# Fitting an antibody to an HPt domain-containing protein

An aspartate projects from a helix of the target, an HPt domain-containing protein from Geoalkalibacter, and meets the CDR-H3 loop of the starting antibody Fv. Every structure and change in binding described here is computed, not measured.

Target sequence: MSSNTLPPPVDLTDLIEDLGSQKSVISSLIEQFNIDCPRYVRTLNEAICQKDGAKIEKTAHSMKSLLGIFQALQAYALAEEVEQRGRENKFEGIDALAVELNQEVERVQTYLARF

Starting antibody: VH: QVQLVQSGAEVKKPGASVKVSCKASGYTFELLHIHWVRQAPGQGLEYMGWILNDNGETNYAQKFQGRVTMTRDTSISTVYMEVRRLRSDDTAVYYCATLGNRNDVWGQGTLVTVSS VL: DIVMTQSPSSLSASVGDRVTITCRASQNVYKNLHWYQHEPGKAPKLLIYAASNLGGGVTSRFSGSGSGTDFTLTISTLQPEDFATYYCLQRFGAIDTFGGGTKVDIK

Structure prediction before any mutation:
Amino acid sequence: MSSNTLPPPVDLTDLIEDLGSQKSVISSLIEQFNIDCPRYVRTLNEAICQKDGAKIEKTAHSMKSLLGIFQALQAYALAEEVEQRGRENKFEGIDALAVELNQEVERVQTYLARF
Amino acid sequence: QVQLVQSGAEVKKPGASVKVSCKASGYTFELLHIHWVRQAPGQGLEYMGWILNDNGETNYAQKFQGRVTMTRDTSISTVYMEVRRLRSDDTAVYYCATLGNRNDVWGQGTLVTVSS
Amino acid sequence: DIVMTQSPSSLSASVGDRVTITCRASQNVYKNLHWYQHEPGKAPKLLIYAASNLGGGVTSRFSGSGSGTDFTLTISTLQPEDFATYYCLQRFGAIDTFGGGTKVDIK
Repeated sequence: MSSNTLPPPVDLTDLIEDLGSQKSVISSLIEQFNIDCPRYVRTLNEAICQKDGAKIEKTAHSMKSLLGIFQALQAYALAEEVEQRGRENKFEGIDALAVELNQEVERVQTYLARF
Repeated sequence: QVQLVQSGAEVKKPGASVKVSCKASGYTFELLHIHWVRQAPGQGLEYMGWILNDNGETNYAQKFQGRVTMTRDTSISTVYMEVRRLRSDDTAVYYCATLGNRNDVWGQGTLVTVSS
Repeated sequence: DIVMTQSPSSLSASVGDRVTITCRASQNVYKNLHWYQHEPGKAPKLLIYAASNLGGGVTSRFSGSGSGTDFTLTISTLQPEDFATYYCLQRFGAIDTFGGGTKVDIK
């Protein structure tokens, strides 16, 4: 599947309606995402390596909160699936799922950098 | 408060083109993604496609590939949607929208009538 | 494009009835499925977002459930203002797609 068939990785409609015309607040949220998201990706990868289901669940939950700010629907859906697998201690195939999640998160970061 | 105001109703003949405008106000235009949806009389809602206002990137539903073009003019905060080679079954109300999870903003709709 | 199959296409019901409407997606959309209420001449109104969350100002008579490919909208106690057409919309694919709609008419 080519990149031309991918949906936009975020949508800012909810954020704009919630914050009004405050560009500086939106920019600050993007900056905080760029700080926090790599830390959560690293923490998640470590938790998967250790097969620590509780830490996988908690980290994926935190990633969902960040992704939800920007309505990053594709990344959010993948993070939710990772969260569920952590909750249930189901690690089969979780490495591949984590790769997909990391790719979508990178799409989010690349998109947000345009602003 | 984002607001979307569309151009007025149009009457066209088969084979012609129509270009509907959608002017955004209330926030920074380049942060918006604009979706287009239509409804023909007696029919359901039909998704047409989207445009990213920052760089003009578009994608269209398969049914409209090759006949629909969306563009924007950032200097006047306006998106355009053009349908070419109009047919009678293109008669519909056309809406522009921003679609959030919790918050939607819809234009008022533009009736396009295609008749000979 | 992801195909959304909505059923029934229409139904007749009385005030006070429980109404159930279903959508099936042609592929996994996770929970990226929204429900809209639509009256002719007006813009669609968001009822349920992300499968199960109430839209702003939406009465709790409406509820949504499901994930993956199978989704349900329920109206617990139908009111006169609920006679309208209802649409599901998936927002996971590269292009959003609506279901065919369900017209709820007075019996």

Numbering is sequential along each chain. Antibody residues are marked heavy-chain or light-chain, and residues with no chain named, such as that aspartate, Asp14, belong to the target. Each trial is compared with the parent sequence, the best design so far.

## 1. Heavy-chain Y27I

Is predicted binding better after heavy-chain Y27I? No, it is about the same, and the parent sequence stays. In CDR-H1, tyrosine rests against Ile16, Gly20 and Ser21, whereas isoleucine only grazes Ser21 and Lys23. A new hydrogen bond from heavy-chain His33 to the Val10 backbone may offset the loss.

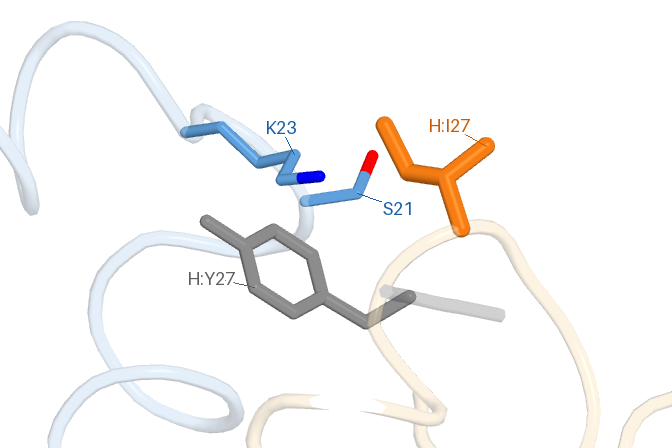
Heavy-chain Y27I near Ser21 and Lys23, with the old binder laid onto the new pose, the old side chain gray, the new one orange and target residues blue. These views use one predicted model apiece and draw its polar contacts as dashes; the discussion ignores those that don't recur across predictions.

## 2. Heavy-chain H33Q

Would heavy-chain H33Q be expected to raise or lower binding? Raise it, most likely, and the replacement is kept. Like histidine, this CDR-H1 glutamine contacts Pro8 and hydrogen-bonds to Tyr111, but it also meets Asp11 and bonds to the Val10 backbone. Its flexible amide probably suits this target loop better than a rigid ring does.

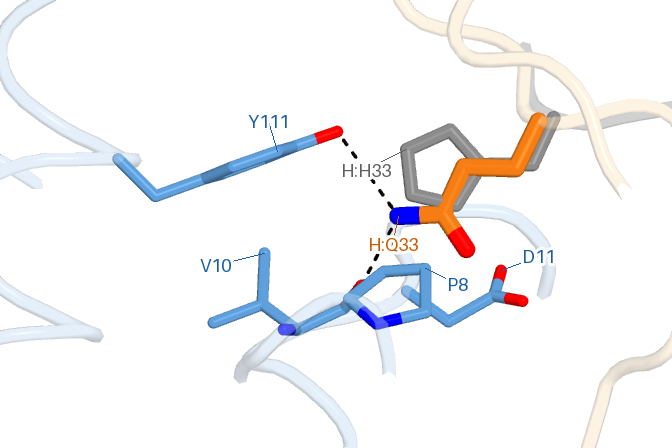
Heavy-chain H33Q with Pro8, Val10, Asp11 and Tyr111.

## 3. Heavy-chain L99F and light-chain Y30T

What would you anticipate from heavy-chain L99F with light-chain Y30T? A decline in predicted binding, so neither is kept. The CDR-H3 phenylalanine loses leucine's backbone hydrogen bond to Gln71. In CDR-L1, threonine retains tyrosine's contact with Ala77 but no longer reaches Glu81. Either loss could be responsible.

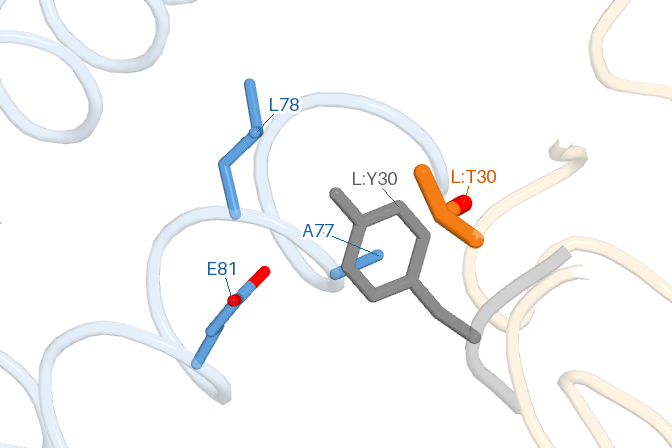
Light-chain Y30T with Ala77, Leu78 and Glu81.

## 4. Heavy-chain E30T and L52I

Does the heavy-chain E30T and L52I variant hold the target more tightly? As modelled, yes, and both replacements carry forward. Heavy-chain position 30 only brushes Phe115 either way, while the CDR-H2 isoleucine adds Tyr111 to leucine's contact with Pro8. Packing against Arg114 also grows, although a hydrogen bond to it and light-chain salt bridges to Asp11 and Glu80 disappear. Closer packing may explain the gain, but neither replacement can be credited alone.

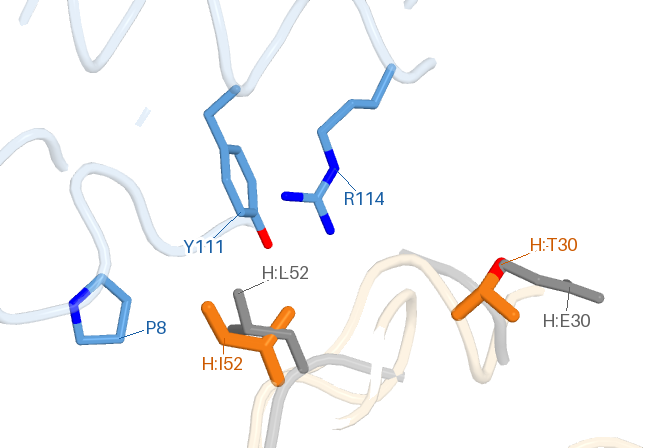
Heavy-chain L52I and E30T with Pro8, Tyr111 and Arg114.

## 5. Heavy-chain L32Y

Is binding better after heavy-chain L32Y? No, it is predicted to be worse, so leucine stays. This CDR-H1 leucine skims Thr13 and Ile16, while tyrosine presses against both and hydrogen-bonds to Glu17. Heavy-chain Asp54 loses its packing against Arg114, but the contacts do not clearly explain the decline.

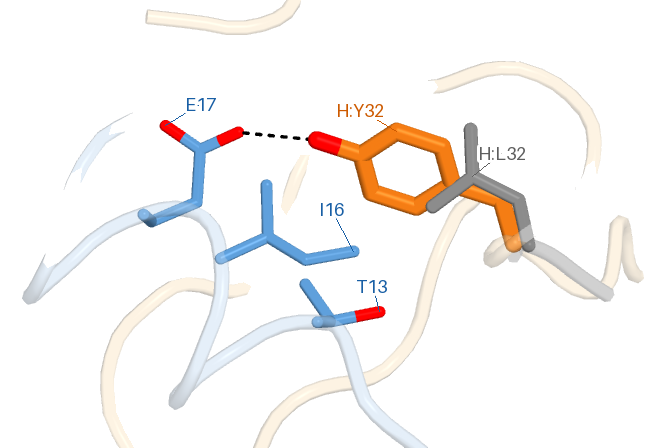
Heavy-chain L32Y with Thr13, Ile16 and Glu17.

## 6. Heavy-chain T30K and T98N

Would heavy-chain T30K with T98N be expected to raise or lower binding? Lower it sharply, and both are dropped. In the parent sequence, heavy-chain Thr30 grazes Phe115 and heavy-chain Thr98, in CDR-H3, sits against Thr13. The variant cannot be placed reliably on the target, leaving the cause open.

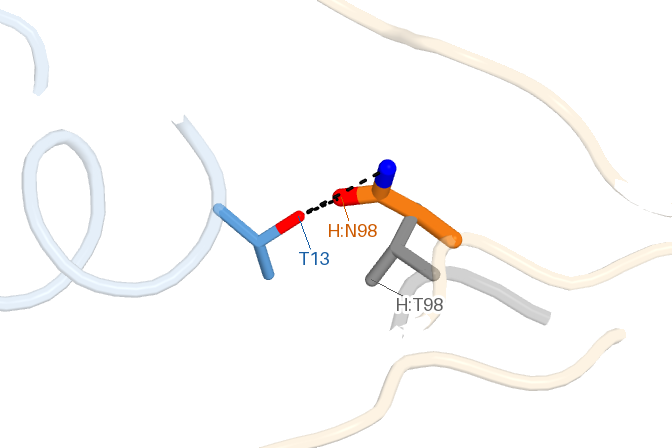
Heavy-chain T98N with Thr13.

## 7. Light-chain A94L

If you try light-chain A94L, what should you anticipate? A large predicted decline, so alanine stays. In CDR-L3, alanine touches Thr5, and leucine extends to Leu6 and Pro7. However, heavy-chain Trp50 loses Pro7, light-chain Tyr30 loses Leu78, and heavy-chain Leu99 loses its bond to Gln71. The extra bulk may push the partners out of alignment.

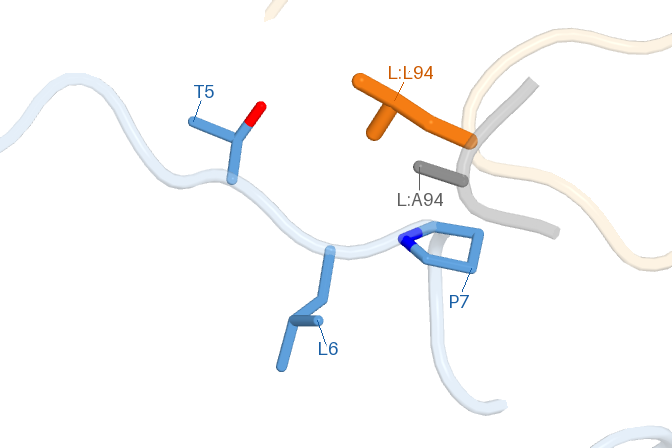
Light-chain A94L with Thr5, Leu6 and Pro7.

## 8. Heavy-chain N101R

Does the heavy-chain N101R variant hold on more tightly? Seemingly not: its modelled grip loosens greatly, and it is set aside. Arginine keeps this CDR-H3 position's backbone bonds to Asp14 and Gln71 and reaches Leu73 and Tyr76. It lacks asparagine's side-chain hydrogen bond to Gln71, which may matter more than the added packing.

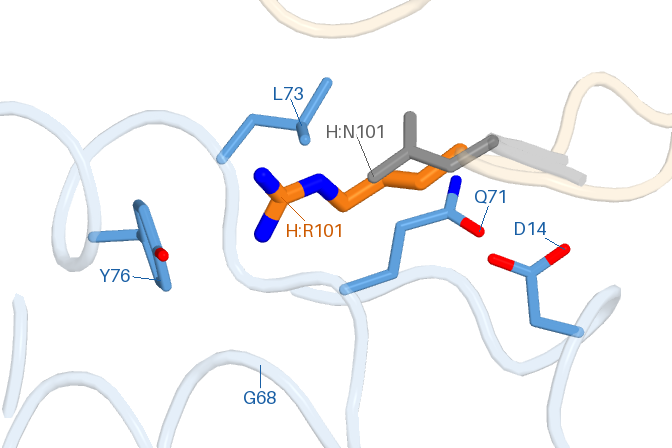
Heavy-chain N101R with Asp14, Gln71, Leu73 and Tyr76.

## 9. Heavy-chain I52E and R102K

Is binding better after heavy-chain I52E with R102K? No, the prediction is far worse, and the parent sequence stands. The isoleucine lies against Pro8 and Tyr111, and the CDR-H3 arginine forms salt bridges with Asp14 and Asp18. No dependable pose emerges for the variant. Glutamate may be ill suited to those rings, or lysine may not reproduce arginine's geometry.

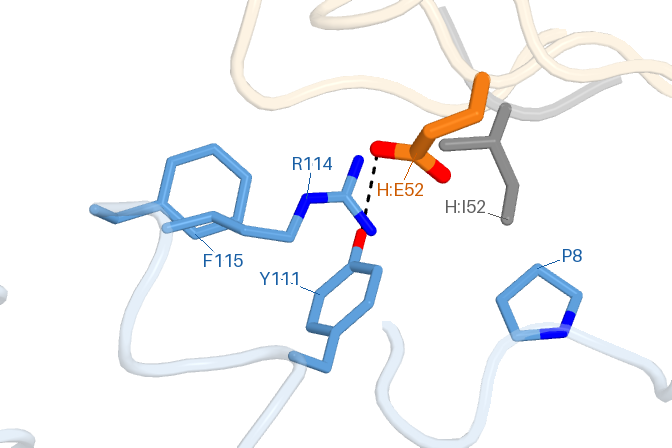
Heavy-chain I52E with Pro8, Tyr111, Arg114 and Phe115.

## 10. Light-chain N32K

Would light-chain N32K be expected to strengthen or weaken binding? Weaken it greatly, so asparagine remains. Both CDR-L1 side chains touch Leu73, but only asparagine hydrogen-bonds to its backbone, and lysine is probably too long to do so. The bond from heavy-chain Leu99 to Gln71 also disappears.

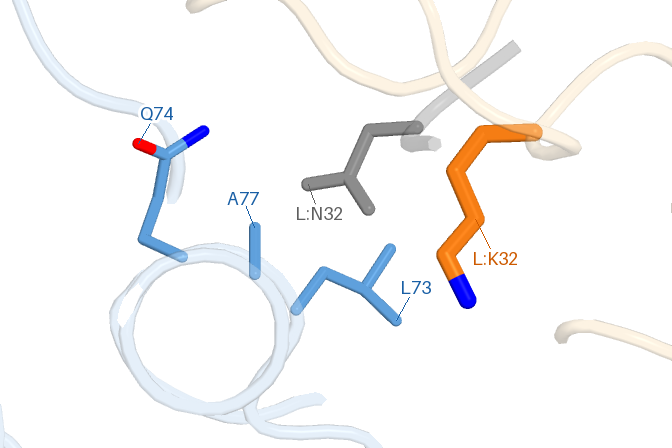
Light-chain N32K with Leu73, Gln74 and Ala77.

## 11. Heavy-chain N55L and N101D

What outcome would you anticipate for heavy-chain N55L with N101D? A steep fall in computed binding, and neither is adopted. In CDR-H2, leucine contacts Arg114 as asparagine does. The aspartate loses the hydrogen bonds to Gln71 and brings negative charge near Asp14. That is a plausible cause, though the pairing prevents firm blame.

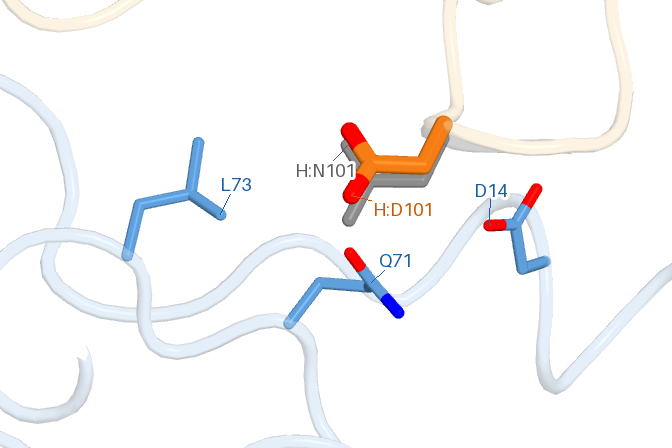
Heavy-chain N101D with Asp14, Gln71 and Leu73.

## 12. Heavy-chain G56W

Does heavy-chain G56W tighten the antibody's hold? Seemingly not: the predicted hold is far weaker, and glycine stays. Neither residue makes lasting contact with the target, so the contacts offer no explanation. Glycine may allow a CDR-H2 turn that tryptophan cannot adopt.

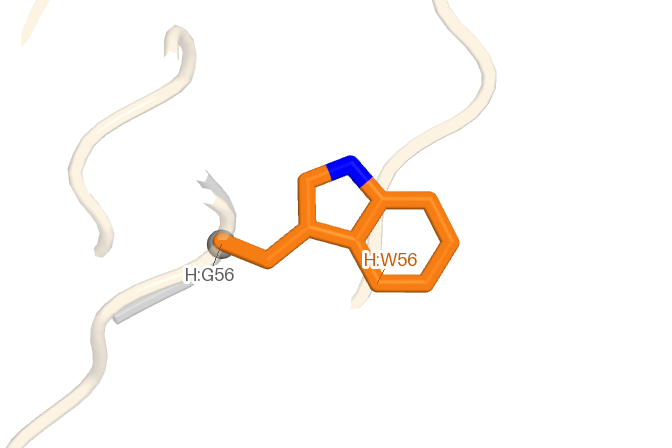
Heavy-chain G56W, with no target residue close enough to draw.

## 13. Heavy-chain L32V and G100D

Is binding better after heavy-chain L32V with G100D? No, it is computed to be much worse, and both are discarded. The leucine lightly touches Thr13 and Ile16, and the CDR-H3 glycine skims Thr13, Asp14 and Gln71. The variant's placement is uncertain, so crowding or repulsion near Asp14 is only a possibility.

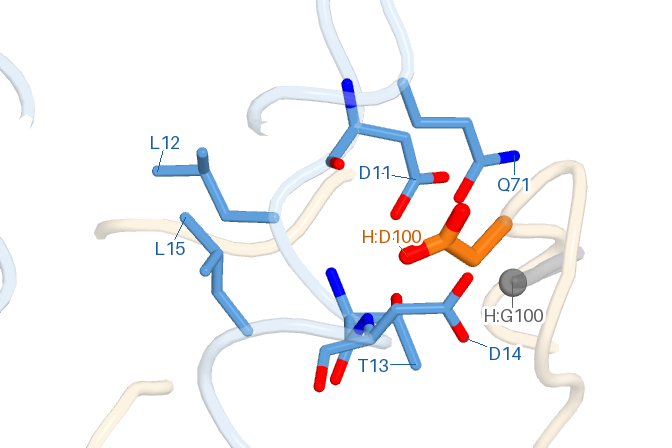
Heavy-chain G100D, with the variant laid onto the earlier design's pose, near Asp11, Thr13, Asp14 and Gln71.

## 14. Heavy-chain R102A

Relative to the parent sequence, should heavy-chain R102A raise or lower predicted binding? Lower it a great deal, so arginine is retained. Alanine preserves the backbone bond to Asp14 but gives up the packing there and the salt bridges to Asp14 and Asp18. This acidic helix face appears to favor a long, positively charged partner.

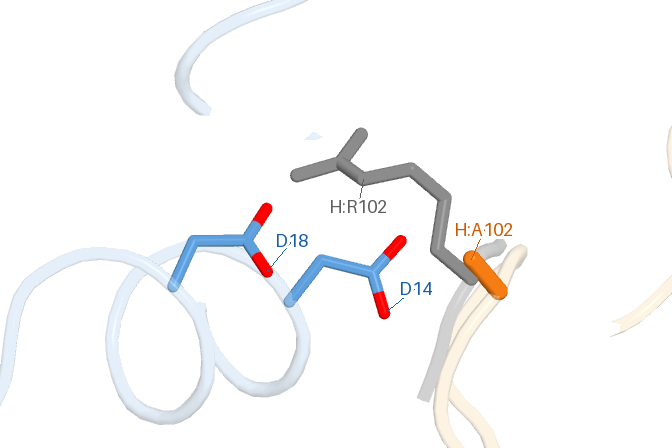
Heavy-chain R102A with Asp14 and Asp18.

## 15. Heavy-chain T98Y

If you try heavy-chain T98Y, what would you expect? A large drop in modelled binding, so threonine stays. Threonine nestles against Thr13, which the larger tyrosine scarcely touches. Backbone bonds from heavy-chain Val2 to Glu17 and heavy-chain Leu99 to Gln71 vanish, suggesting that the ring displaces its neighbors.

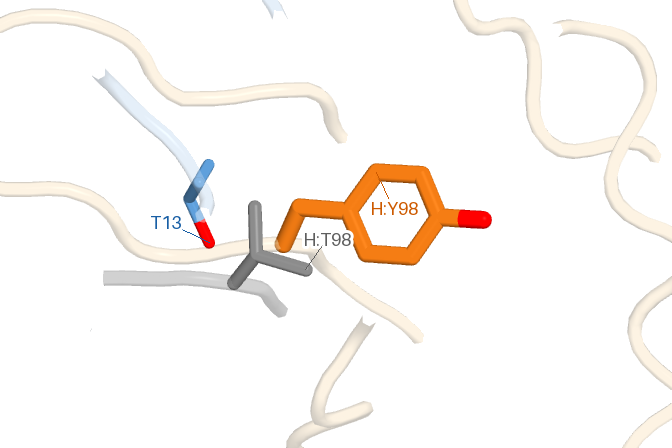
Heavy-chain T98Y with Thr13.

## 16. Heavy-chain N103D

Does the heavy-chain N103D variant grip more tightly? Apparently not: its predicted grip is far looser, and it is dropped. This CDR-H3 asparagine hydrogen-bonds to Asp14 and Asp18 and lies against Glu17. The variant yields no trustworthy pose, but exchanging a hydrogen-bond donor for a negative charge among these acids probably causes repulsion.

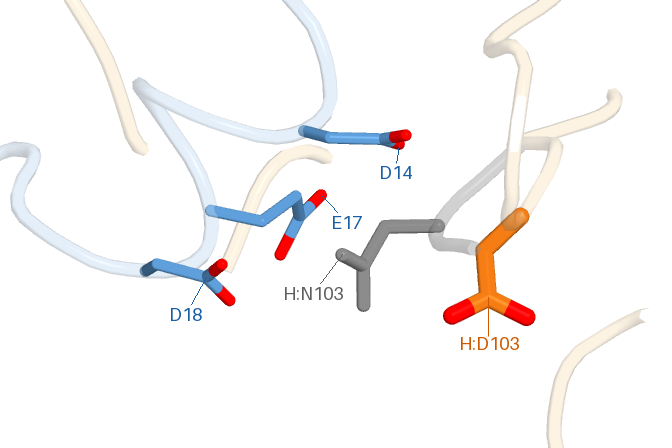
Heavy-chain N103D with Asp14, Glu17 and Asp18.

## 17. Light-chain F92W

Is predicted binding better after light-chain F92W? Better, yes, and the replacement is kept. In CDR-L3, tryptophan preserves phenylalanine's backbone bond to Gln74 and its packing against Gln74 and Ala77, then adds Leu78. Light-chain Ala94 also picks up Leu6. The broader ring probably covers this nonpolar patch of helix more fully.

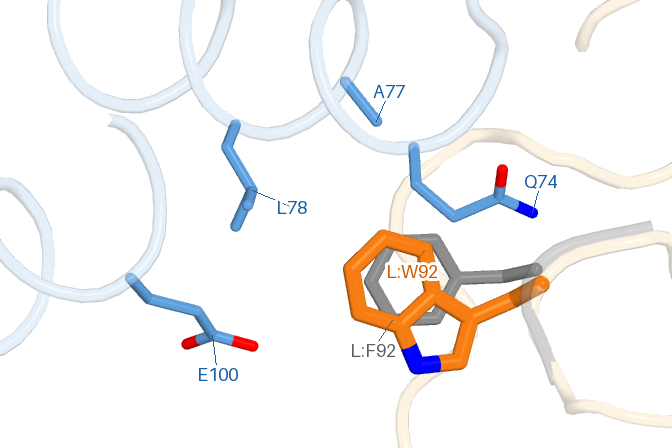
Light-chain F92W with Gln74, Ala77, Leu78 and Glu100.

## The resulting design

The best design combines heavy-chain E30T, H33Q and L52I with light-chain F92W. It is predicted to bind far better than the starting antibody, and its interface is modelled with confidence.

Final sequence: VH: QVQLVQSGAEVKKPGASVKVSCKASGYTFTLLQIHWVRQAPGQGLEYMGWIINDNGETNYAQKFQGRVTMTRDTSISTVYMEVRRLRSDDTAVYYCATLGNRNDVWGQGTLVTVSS VL: DIVMTQSPSSLSASVGDRVTITCRASQNVYKNLHWYQHEPGKAPKLLIYAASNLGGGVTSRFSGSGSGTDFTLTISTLQPEDFATYYCLQRWGAIDTFGGGTKVDIK

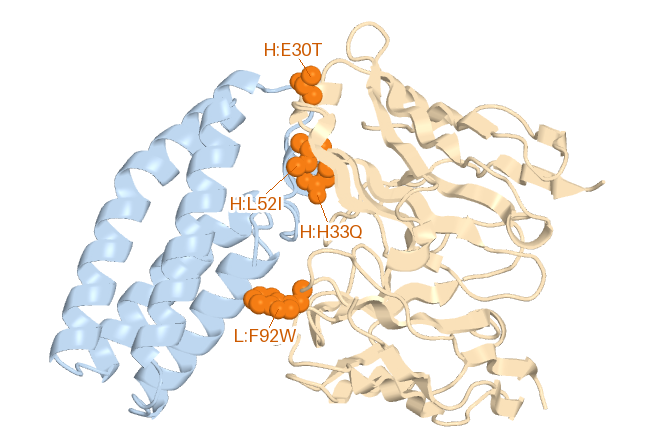
The whole final complex, with the target pale blue, the antibody pale orange and side chains that differ from the start as orange spheres.

## What this target wants

Along the acidic helix bearing Asp14, Glu17 and Asp18, the predictions favor the positive charge of heavy-chain Arg102 and the neutral amide of heavy-chain Asn103. They also favor amides where specific hydrogen bonds are available: heavy-chain Asn101 at Gln71, heavy-chain Gln33 at the Val10 backbone and light-chain Asn32 at the Leu73 backbone.

Around these polar contacts they favor nonpolar packing, with light-chain Trp92 over Ala77 and Leu78. Heavy-chain Ile52 against Pro8 and Tyr111 fits this pattern, although its gain is seen only together with heavy-chain Thr30.

The predictions favor keeping heavy-chain Gly56, heavy-chain Thr98 and light-chain Ala94 small. They argue against new negative charge in CDR-H3, and against larger side chains that gain contact at the expense of existing hydrogen bonds.